# Editing a minibinder against a DUF429 domain-containing protein

The target is a DUF429 domain-containing protein from the Terrabacteria group.

Target sequence: MANGLNISFPPKKQSLADIVRYAEQNNVVAVAIDAQLTSSINDENGFRSSDLQLRGLLPPKFKVWVASQNSMMAVPIRGRQLAEALSPCVGTIIETHPRSCLHFANPDIPEVVQNYKKDDGEIYRRTLWERWIKLFNINGDISEISDGALDSIVCATVAYLFHQEPSRLLKLQYSEHNKTGRGPFYVLYPEFN

Starting binder sequence: MTDKELAKAALEKFIANSEEGDEDFDLDDFGYSDEEWERVEDVIDNNGDAAKAFNIGFKAIDRGKEGNKLTDDQKQIIRDVADKL

A model of the two together, with the target as the first chain:
Amino acid sequence: MANGLNISFPPKKQSLADIVRYAEQNNVVAVAIDAQLTSSINDENGFRSSDLQLRGLLPPKFKVWVASQNSMMAVPIRGRQLAEALSPCVGTIIETHPRSCLHFANPDIPEVVQNYKKDDGEIYRRTLWERWIKLFNINGDISEISDGALDSIVCATVAYLFHQEPSRLLKLQYSEHNKTGRGPFYVLYPEFN
Amino acid sequence: MTDKELAKAALEKFIANSEEGDEDFDLDDFGYSDEEWERVEDVIDNNGDAAKAFNIGFKAIDRGKEGNKLTDDQKQIIRDVADKL
């Protein structure tokens, strides 16, 4: 499509098996996952070097958006299971952090990024959505914007940029060794605007 | 106050807010400056139990409204960490 990105279907809940089947059937080239795909060898506190690097790029008040592996419980396990299940059929599997990306793309309105996950935060989610689709020339219409829908379009955009405009992404340089994990950790460049 | 005392007070604030049911409680209501947050975040960066407890608290206030409420188990996790700091 010569005039931007297109949304193939609305966000929905799917099993790991459904996701793998979709990726195989549709020749999915890249997936970005909002979960820790690597682990820290020296994880007394549960933070990877990449987590600490990302926390260093965020204002002090917002560092809490980057959670340790100890505090995420089953999320890293499910993310790694997904990455392993996709690895036979998807050539590019990367980690990203949607809220940080939203912050880096919207440095002028940090309060909107602070509030989009609120139950009554629809106006904040709509603001971020409209800015995001304009910034990346995304075509498609979605009537209700959940925080999951917003996070999902961010993940999809990062996967696209990895192949098409990798200079717009920052690879976190302090990735830990990971005998079981997959995928480098990319976010939008902090000075994107 | 020391960095640990700042972190302890913040953890206790999560519990107090949950019991008051303040639907609008958010990060700004701690009254901490950027410098104070940096000191708290340094505690979090170096203490996995603190990182877990703070994540529980921040997730609760992130939703707002009824999402501000902590379960008894969540409060106990936070209290146990605060008592050790």
């Amino acid at each position: 499509m010569a005039n931007g990105l297109n949304i193939s279907f609305p966000p929905k809940k799917q099993s790991l098996a459904d996701i793998v089947r979709y990726a195989e059937q549709n020749n999915v080239v890249a997936v970005a996952i909002d979960a820790q795909l690597t682990s820290s060898i020296n994880d007394e506190n549960g933070f990877r070097s990449s987590d600490l690097q990302l926390r260093g790029l965020l204002p002090p008040k917002f560092k809490v958006w980057v959670a340790s592996q100890n505090s995420m419980m089953a999320v890293p396990i499910r993310g790694r299971q997904l990455a392993e299940a996709l690895s036979p059929c998807v050539g590019t599997i990367i980690e990203t952090h949607p809220r940080s990306c939203l912050h880096f793309a919207n440095p002028d309105i940090p309060e909107v990024v602070q509030n989009y996950k609120k139950d009554d935060g629809e106006i904040y989610r709509r603001t971020l959505w409209e800015r995001w689709i304009k910034l990346f020339n995304i075509n498609g219409d979605i009537s209700e914007i959940s925080d999951g829908a917003l996070d999902s379009i961010v993940c999809a955009t990062v996967a696209y940029l990895f192949h098409q405009e990798p200079s717009r992404l920052l690879k976190l340089q302090y990735s830990e060794h990971n005998k079981t994990g997959r995928g480098p950790f990319y976010v939008l460049y902090p000075e994107f605007n | 106050m020391t960095d640990k005392e700042l972190a302890k007070a913040a953890l206790e604030k999560f519990i107090a807010n949950s019991e008051e049911g303040d639907e609008d409680f958010d990060l700004d209501d701690f009254g901490y400056s950027d410098e104070e947050w940096e000191r708290v975040e340094d505690v979090i960066d170096n203490n996995g139990d603190a990182a877990k407890a703070f994540n529980i608290g921040f997730k609760a206030i992130d939703r707002g409204k009824e999402g501000n409420k902590l379960t008894d188990d969540q409060k106990q996790i936070i209290r146990d960490v605060a008592d050790k700091l």

All structures and binding effects described here come from computation rather than measurement.

## L27R and I44A

The first design applies L27R and I44A to the starting binder, our initial template, and computed binding goes down. In the template, Leu27 sits in a loop against target Lys61 and Phe62, while Ile44 in helix 2 rests on target Phe47.

The edited binder cannot be placed reliably, so its contacts are unknown. Putting a charge into one nonpolar contact and shrinking another could each be costly, but the effects cannot be separated. Neither edit is kept.

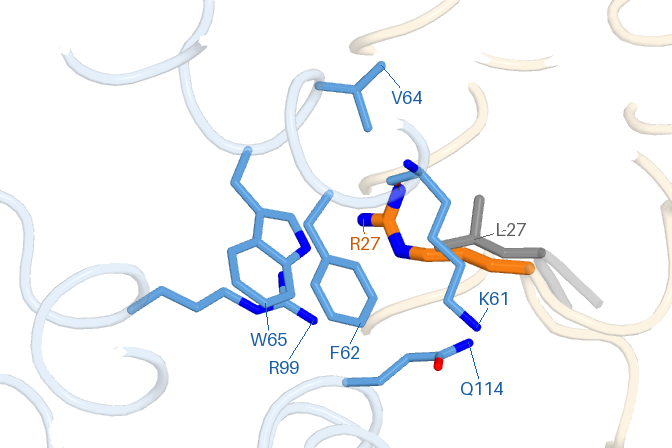
L27R near target Lys61, Phe62 and Val64, with the old side chain gray, the new one orange and target residues blue. In every panel, a dashed line is a polar contact in that particular model; the text goes by what most predictions agree on, which may be fewer bonds.

## N55L and D62T

With N55L and D62T, both in helix 3, the modelled interaction gets much weaker. The template's Asn55 touches target Ser71. Its Asp62 forms a salt bridge with target Arg99, lies against Lys117 and shares a backbone hydrogen bond with Lys118.

Again, no dependable bound structure emerges. Neutral threonine cannot replace the salt bridge, a plausible cause, although the leucine may contribute. The template stays.

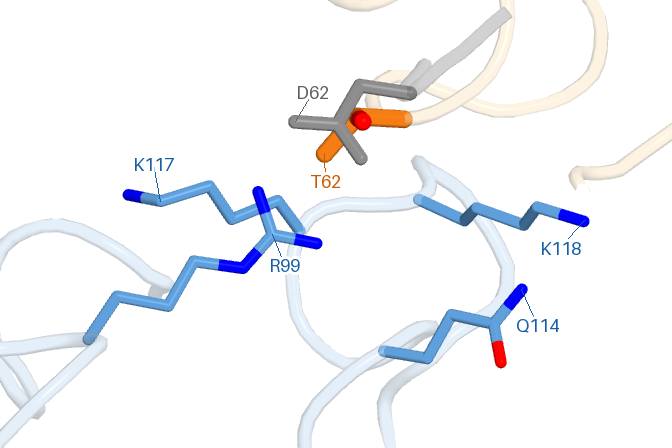
D62T beside target Arg99, Lys117 and Lys118.

## D45E

D45E, in helix 2, sends computed binding sharply up. Binder Asp45 already has a salt bridge with target Arg55, a contact with Leu52 and a backbone hydrogen bond with Asn45. Glutamate preserves these and also packs against Arg55. Elsewhere, binder Asp34 gains contact with target Pro60.

The extra methylene group probably lets the side chain lie along the arginine while still pairing with its charge. This design becomes the template.

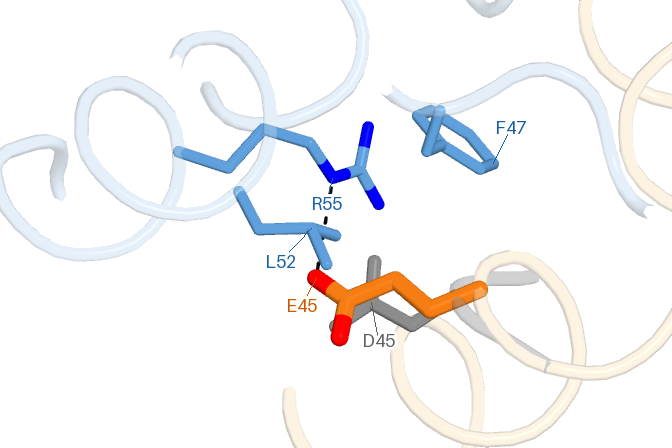
D45E among target Phe47, Leu52 and Arg55.

## E41T

E41T leaves the modelled interaction about the same. The binder's Glu41, in helix 2, pairs with target Arg55 and touches Lys63. Threonine retains only the Lys63 contact, while binder Leu27 picks up target Val64.

This salt bridge seems dispensable, perhaps because binder Glu45 already engages the same arginine. The edit is not carried forward.

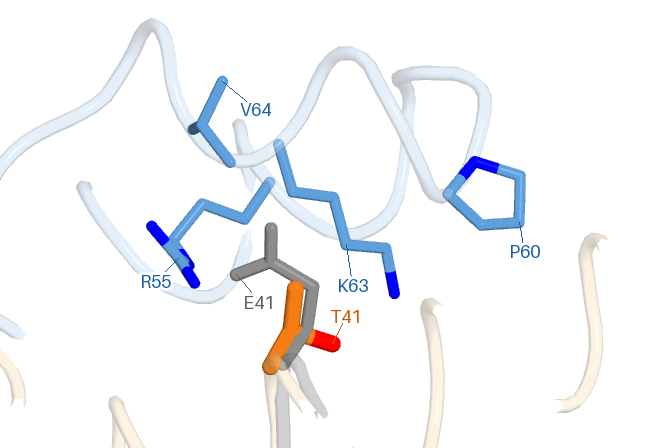
E41T near target Arg55, Lys63 and Val64.

## E41I and A51T

Together, E41I and A51T are expected to make little difference. Binder Ile41 keeps the contact with target Lys63 and gives up the Arg55 salt bridge. In helix 3, Thr51 meets target Phe47 as alanine did.

Other shifts may offset one another: binder Leu27 gains target Val64, for example, while binder Ile44 loses Phe47. The template is unchanged.

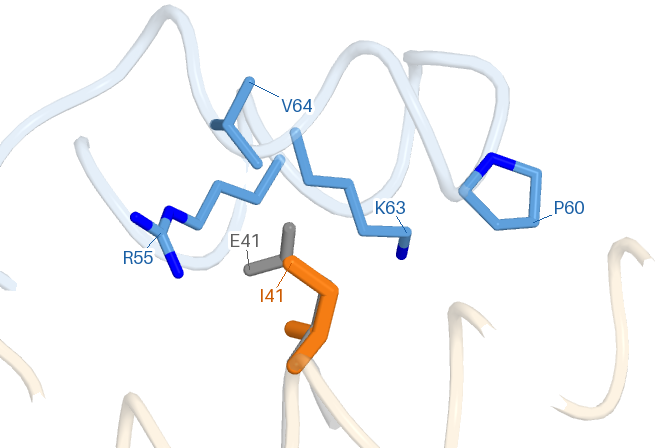
E41I with target Arg55, Pro60, Lys63 and Val64.

## A9K

Computed binding holds steady with A9K. Position 9 lies in the binder's first helix, where neither alanine nor lysine makes lasting contact with the target. The added charge presumably has no partner within reach, and the template keeps Ala9.

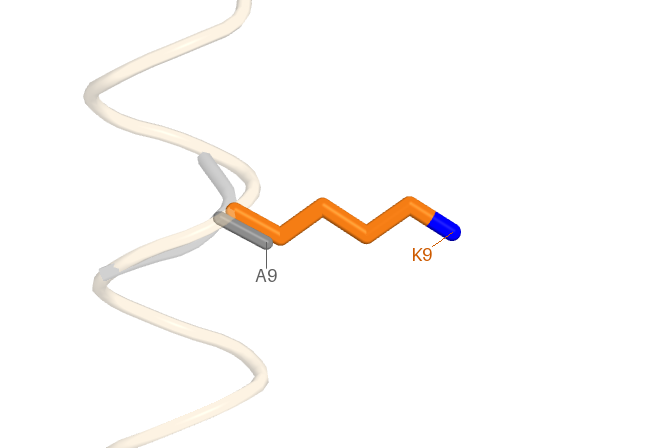
A9K, with no target residue close enough to be drawn.

## N55H

The N55H design shows no appreciable change in computed binding. Histidine rests against target Ser71 just as asparagine does, so the larger polar side chain appears to fit without finding a new partner. Asn55 stays in the template.

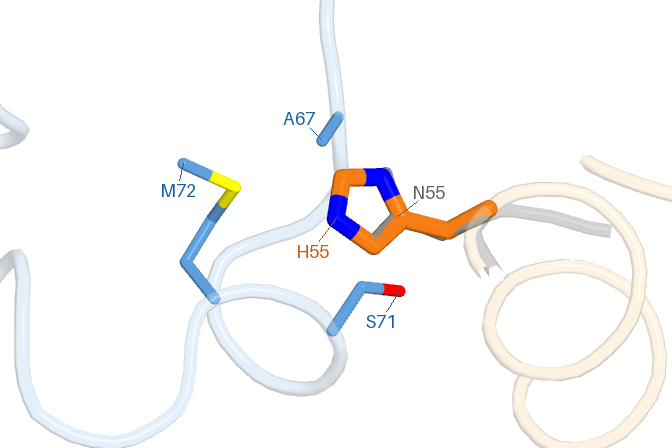
N55H beside target Ala67, Ser71 and Met72.

## E41M and N55D

When E41M is combined with N55D, the modelled interaction gets stronger. Binder Met41 gives up the salt bridge to target Arg55 but extends its packing from Lys63 to Lys61 and Val64. Binder Asp55 maintains the contact with target Ser71.

Flexible, nonpolar methionine may suit the valine and the hydrocarbon stems of the lysines, reaching further than threonine or isoleucine. Neither edit is tested alone, however, so the credit belongs to the pair. Both enter the template.

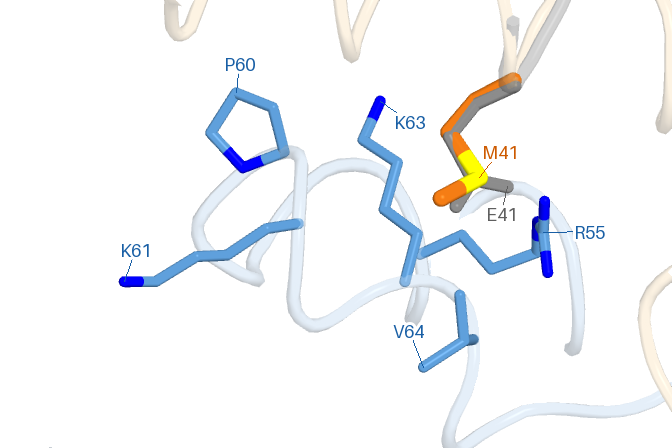
E41M near target Lys61, Lys63 and Val64.

## A51L and D55T

A51L with D55T is expected to hurt. Binder Leu51 touches target Asn45 as well as Phe47, and Thr55 still meets Ser71. Although the binder gains backbone hydrogen bonds elsewhere, its Ile44 loses target Phe47 and its Arg63 loses a salt bridge to target Asp119.

The bulkier leucine may crowd Ile44 away, or branched threonine may suit the helix poorly. Both edits are dropped.

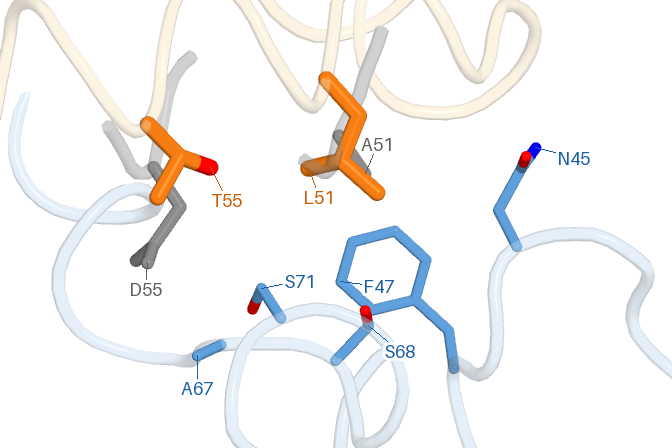
A51L and D55T with target Asn45, Phe47, Ala67 and Ser71.

## N47L and K59R

After N47L and K59R, computed binding is essentially level. Binder position 47, in a loop, only grazes target Asn45 with either side chain. In helix 3, Lys59 hardly reaches target Met72, whereas arginine hydrogen-bonds to the backbone of target Ser71.

That bond brings no evident gain, possibly because it replaces bonds to water. Neither edit is retained.

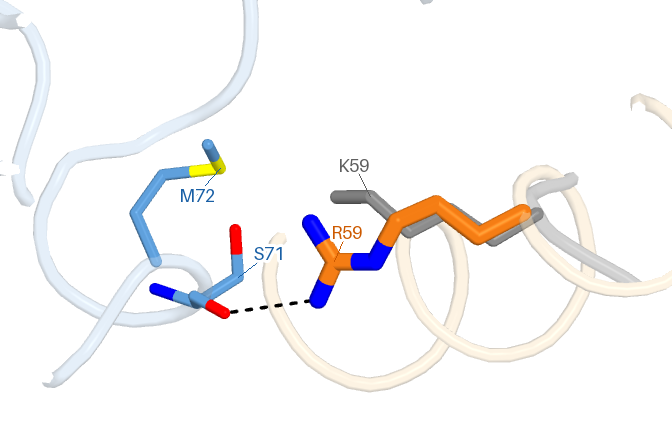
K59R next to target Ser71 and Met72.

## D28E and K65F

The loop edits D28E and K65F leave the modelled interaction much as it was. Binder Glu28 preserves the salt bridge to target Lys61 and adds a hydrogen bond to Gln114. Binder Lys65 pairs with target Asp120, but phenylalanine there finds no stable contact.

The gain and loss may cancel, or both may be minor. The template stands.

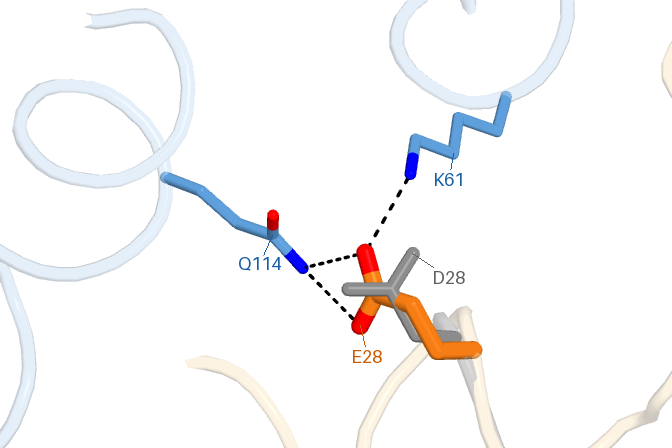
D28E near target Lys61 and Gln114.

## D55H

D55H is expected neither to help nor to hurt. Histidine touches target Ala67 in addition to Ser71, while binder Arg63 loses its links to target Lys117, Asp119 and Asp147.

Histidine has now matched both asparagine and aspartate, which suggests that binder position 55 does not require a negative charge. The template keeps Asp55.

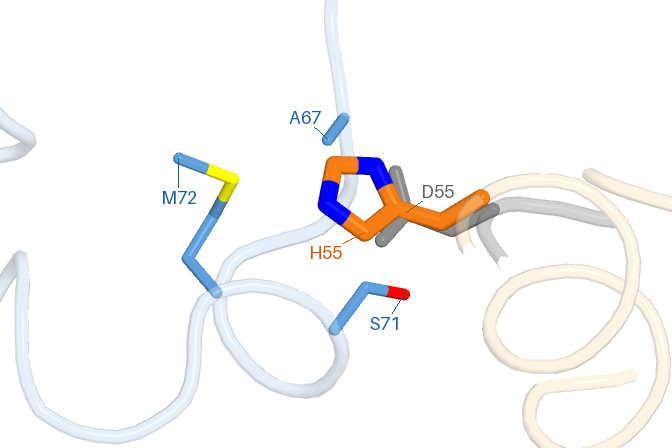
D55H alongside target Ala67, Ser71 and Met72.

## E45D

Returning to aspartate with E45D makes the modelled interaction far weaker. The salt bridge to target Arg55 and the backbone hydrogen bond to Asn45 survive, but packing against Leu52 and Arg55 disappears. Binder Glu38 and Arg63 also lose contacts.

This mirrors D45E. Since the charge is identical, side-chain reach is the likely difference, and Glu45 remains in the template.

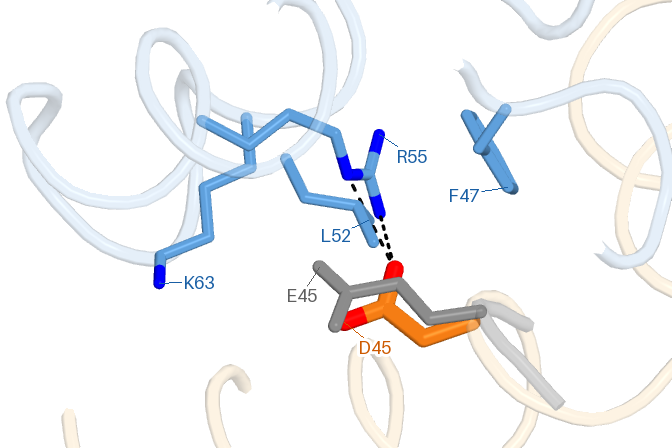
E45D among target Phe47, Leu52 and Arg55.

## K59F

Computed binding goes up with K59F. Where lysine only brushes target Met72, phenylalanine settles against Ala67, Ser71 and Met72. Binder Phe54 also gains target Val64, and Glu23 and Leu27 add backbone hydrogen bonds, although Arg63 loses its salt bridge to target Asp119.

The ring probably buries a largely nonpolar patch that charged lysine and arginine cover poorly. This design becomes the template.

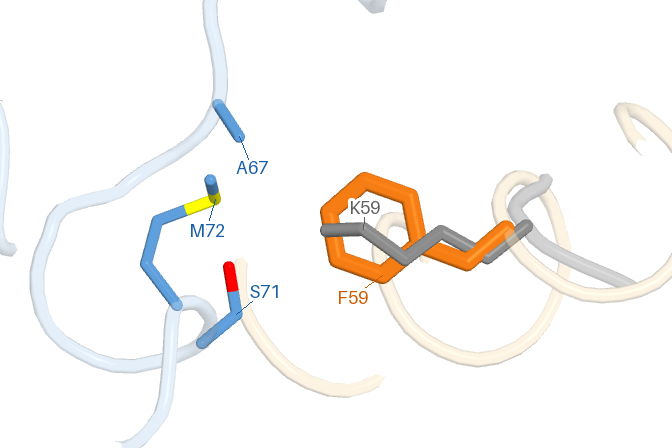
K59F beside target Ala67, Ser71 and Met72.

## E45W

With E45W, computed binding goes down. Tryptophan spreads across target Phe47, Asp51, Leu52, Arg55 and Val66, but forfeits the Arg55 salt bridge and the backbone hydrogen bond to Asn45. Binder Ile44 also loses target Phe47.

Broader packing apparently cannot replace glutamate's combination of charge and fit. The edit is discarded.

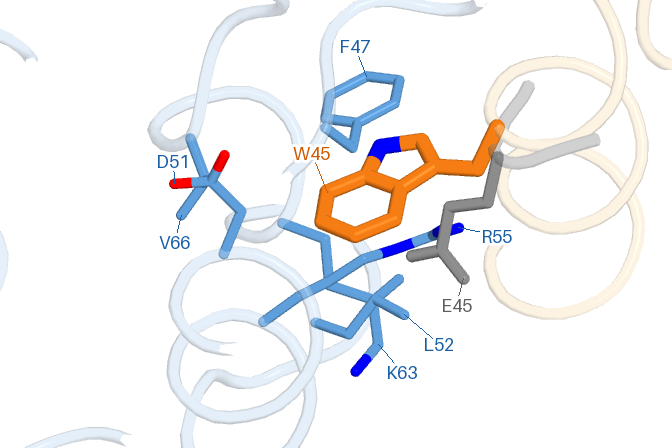
E45W with target Phe47, Asp51, Leu52, Arg55 and Val66.

## D45E, E41M, N55D and K59F together

The best design overall carries D45E, E41M, N55D and K59F. Its predicted binding is far stronger than that of the starting binder, and its interface is modelled with confidence.

Final binder sequence: MTDKELAKAALEKFIANSEEGDEDFDLDDFGYSDEEWERVMDVIENNGDAAKAFDIGFFAIDRGKEGNKLTDDQKQIIRDVADKL

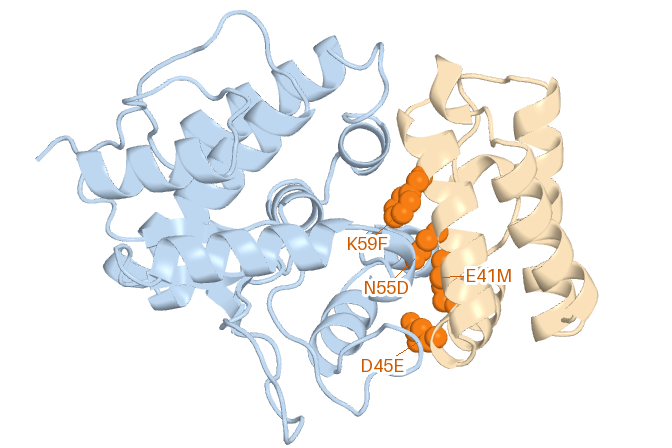
The whole final complex, with the target pale blue, the binder pale orange and the side chains that differ from the start as orange spheres.

## What this target wants from a binder

The predictions most clearly favor glutamate at binder position 45, where it both pairs with and packs against target Arg55. They also favor phenylalanine at position 59, over target Ala67, Ser71 and Met72. Binder Met41 and Asp55 are favored as a pair: in the final model, methionine lies against target Lys63 and Val64, while aspartate hydrogen-bonds to Ser71 and the Ser68 backbone. Neither position appears to require a charge.

The predictions also support keeping nonpolar binder Leu27 and Ile44 against target Phe62 and Phe47, respectively, small Ala51 beside Phe47, and acidic Asp62 opposite target Arg99. This evidence is less direct, because each was changed only alongside another residue.

Edits at binder positions 9, 28, 47 and 65 show little computed effect. The changes to avoid, according to the models, are shortening Glu45, trading its charge for aromatic bulk, and the combinations L27R with I44A, N55L with D62T, and A51L with D55T.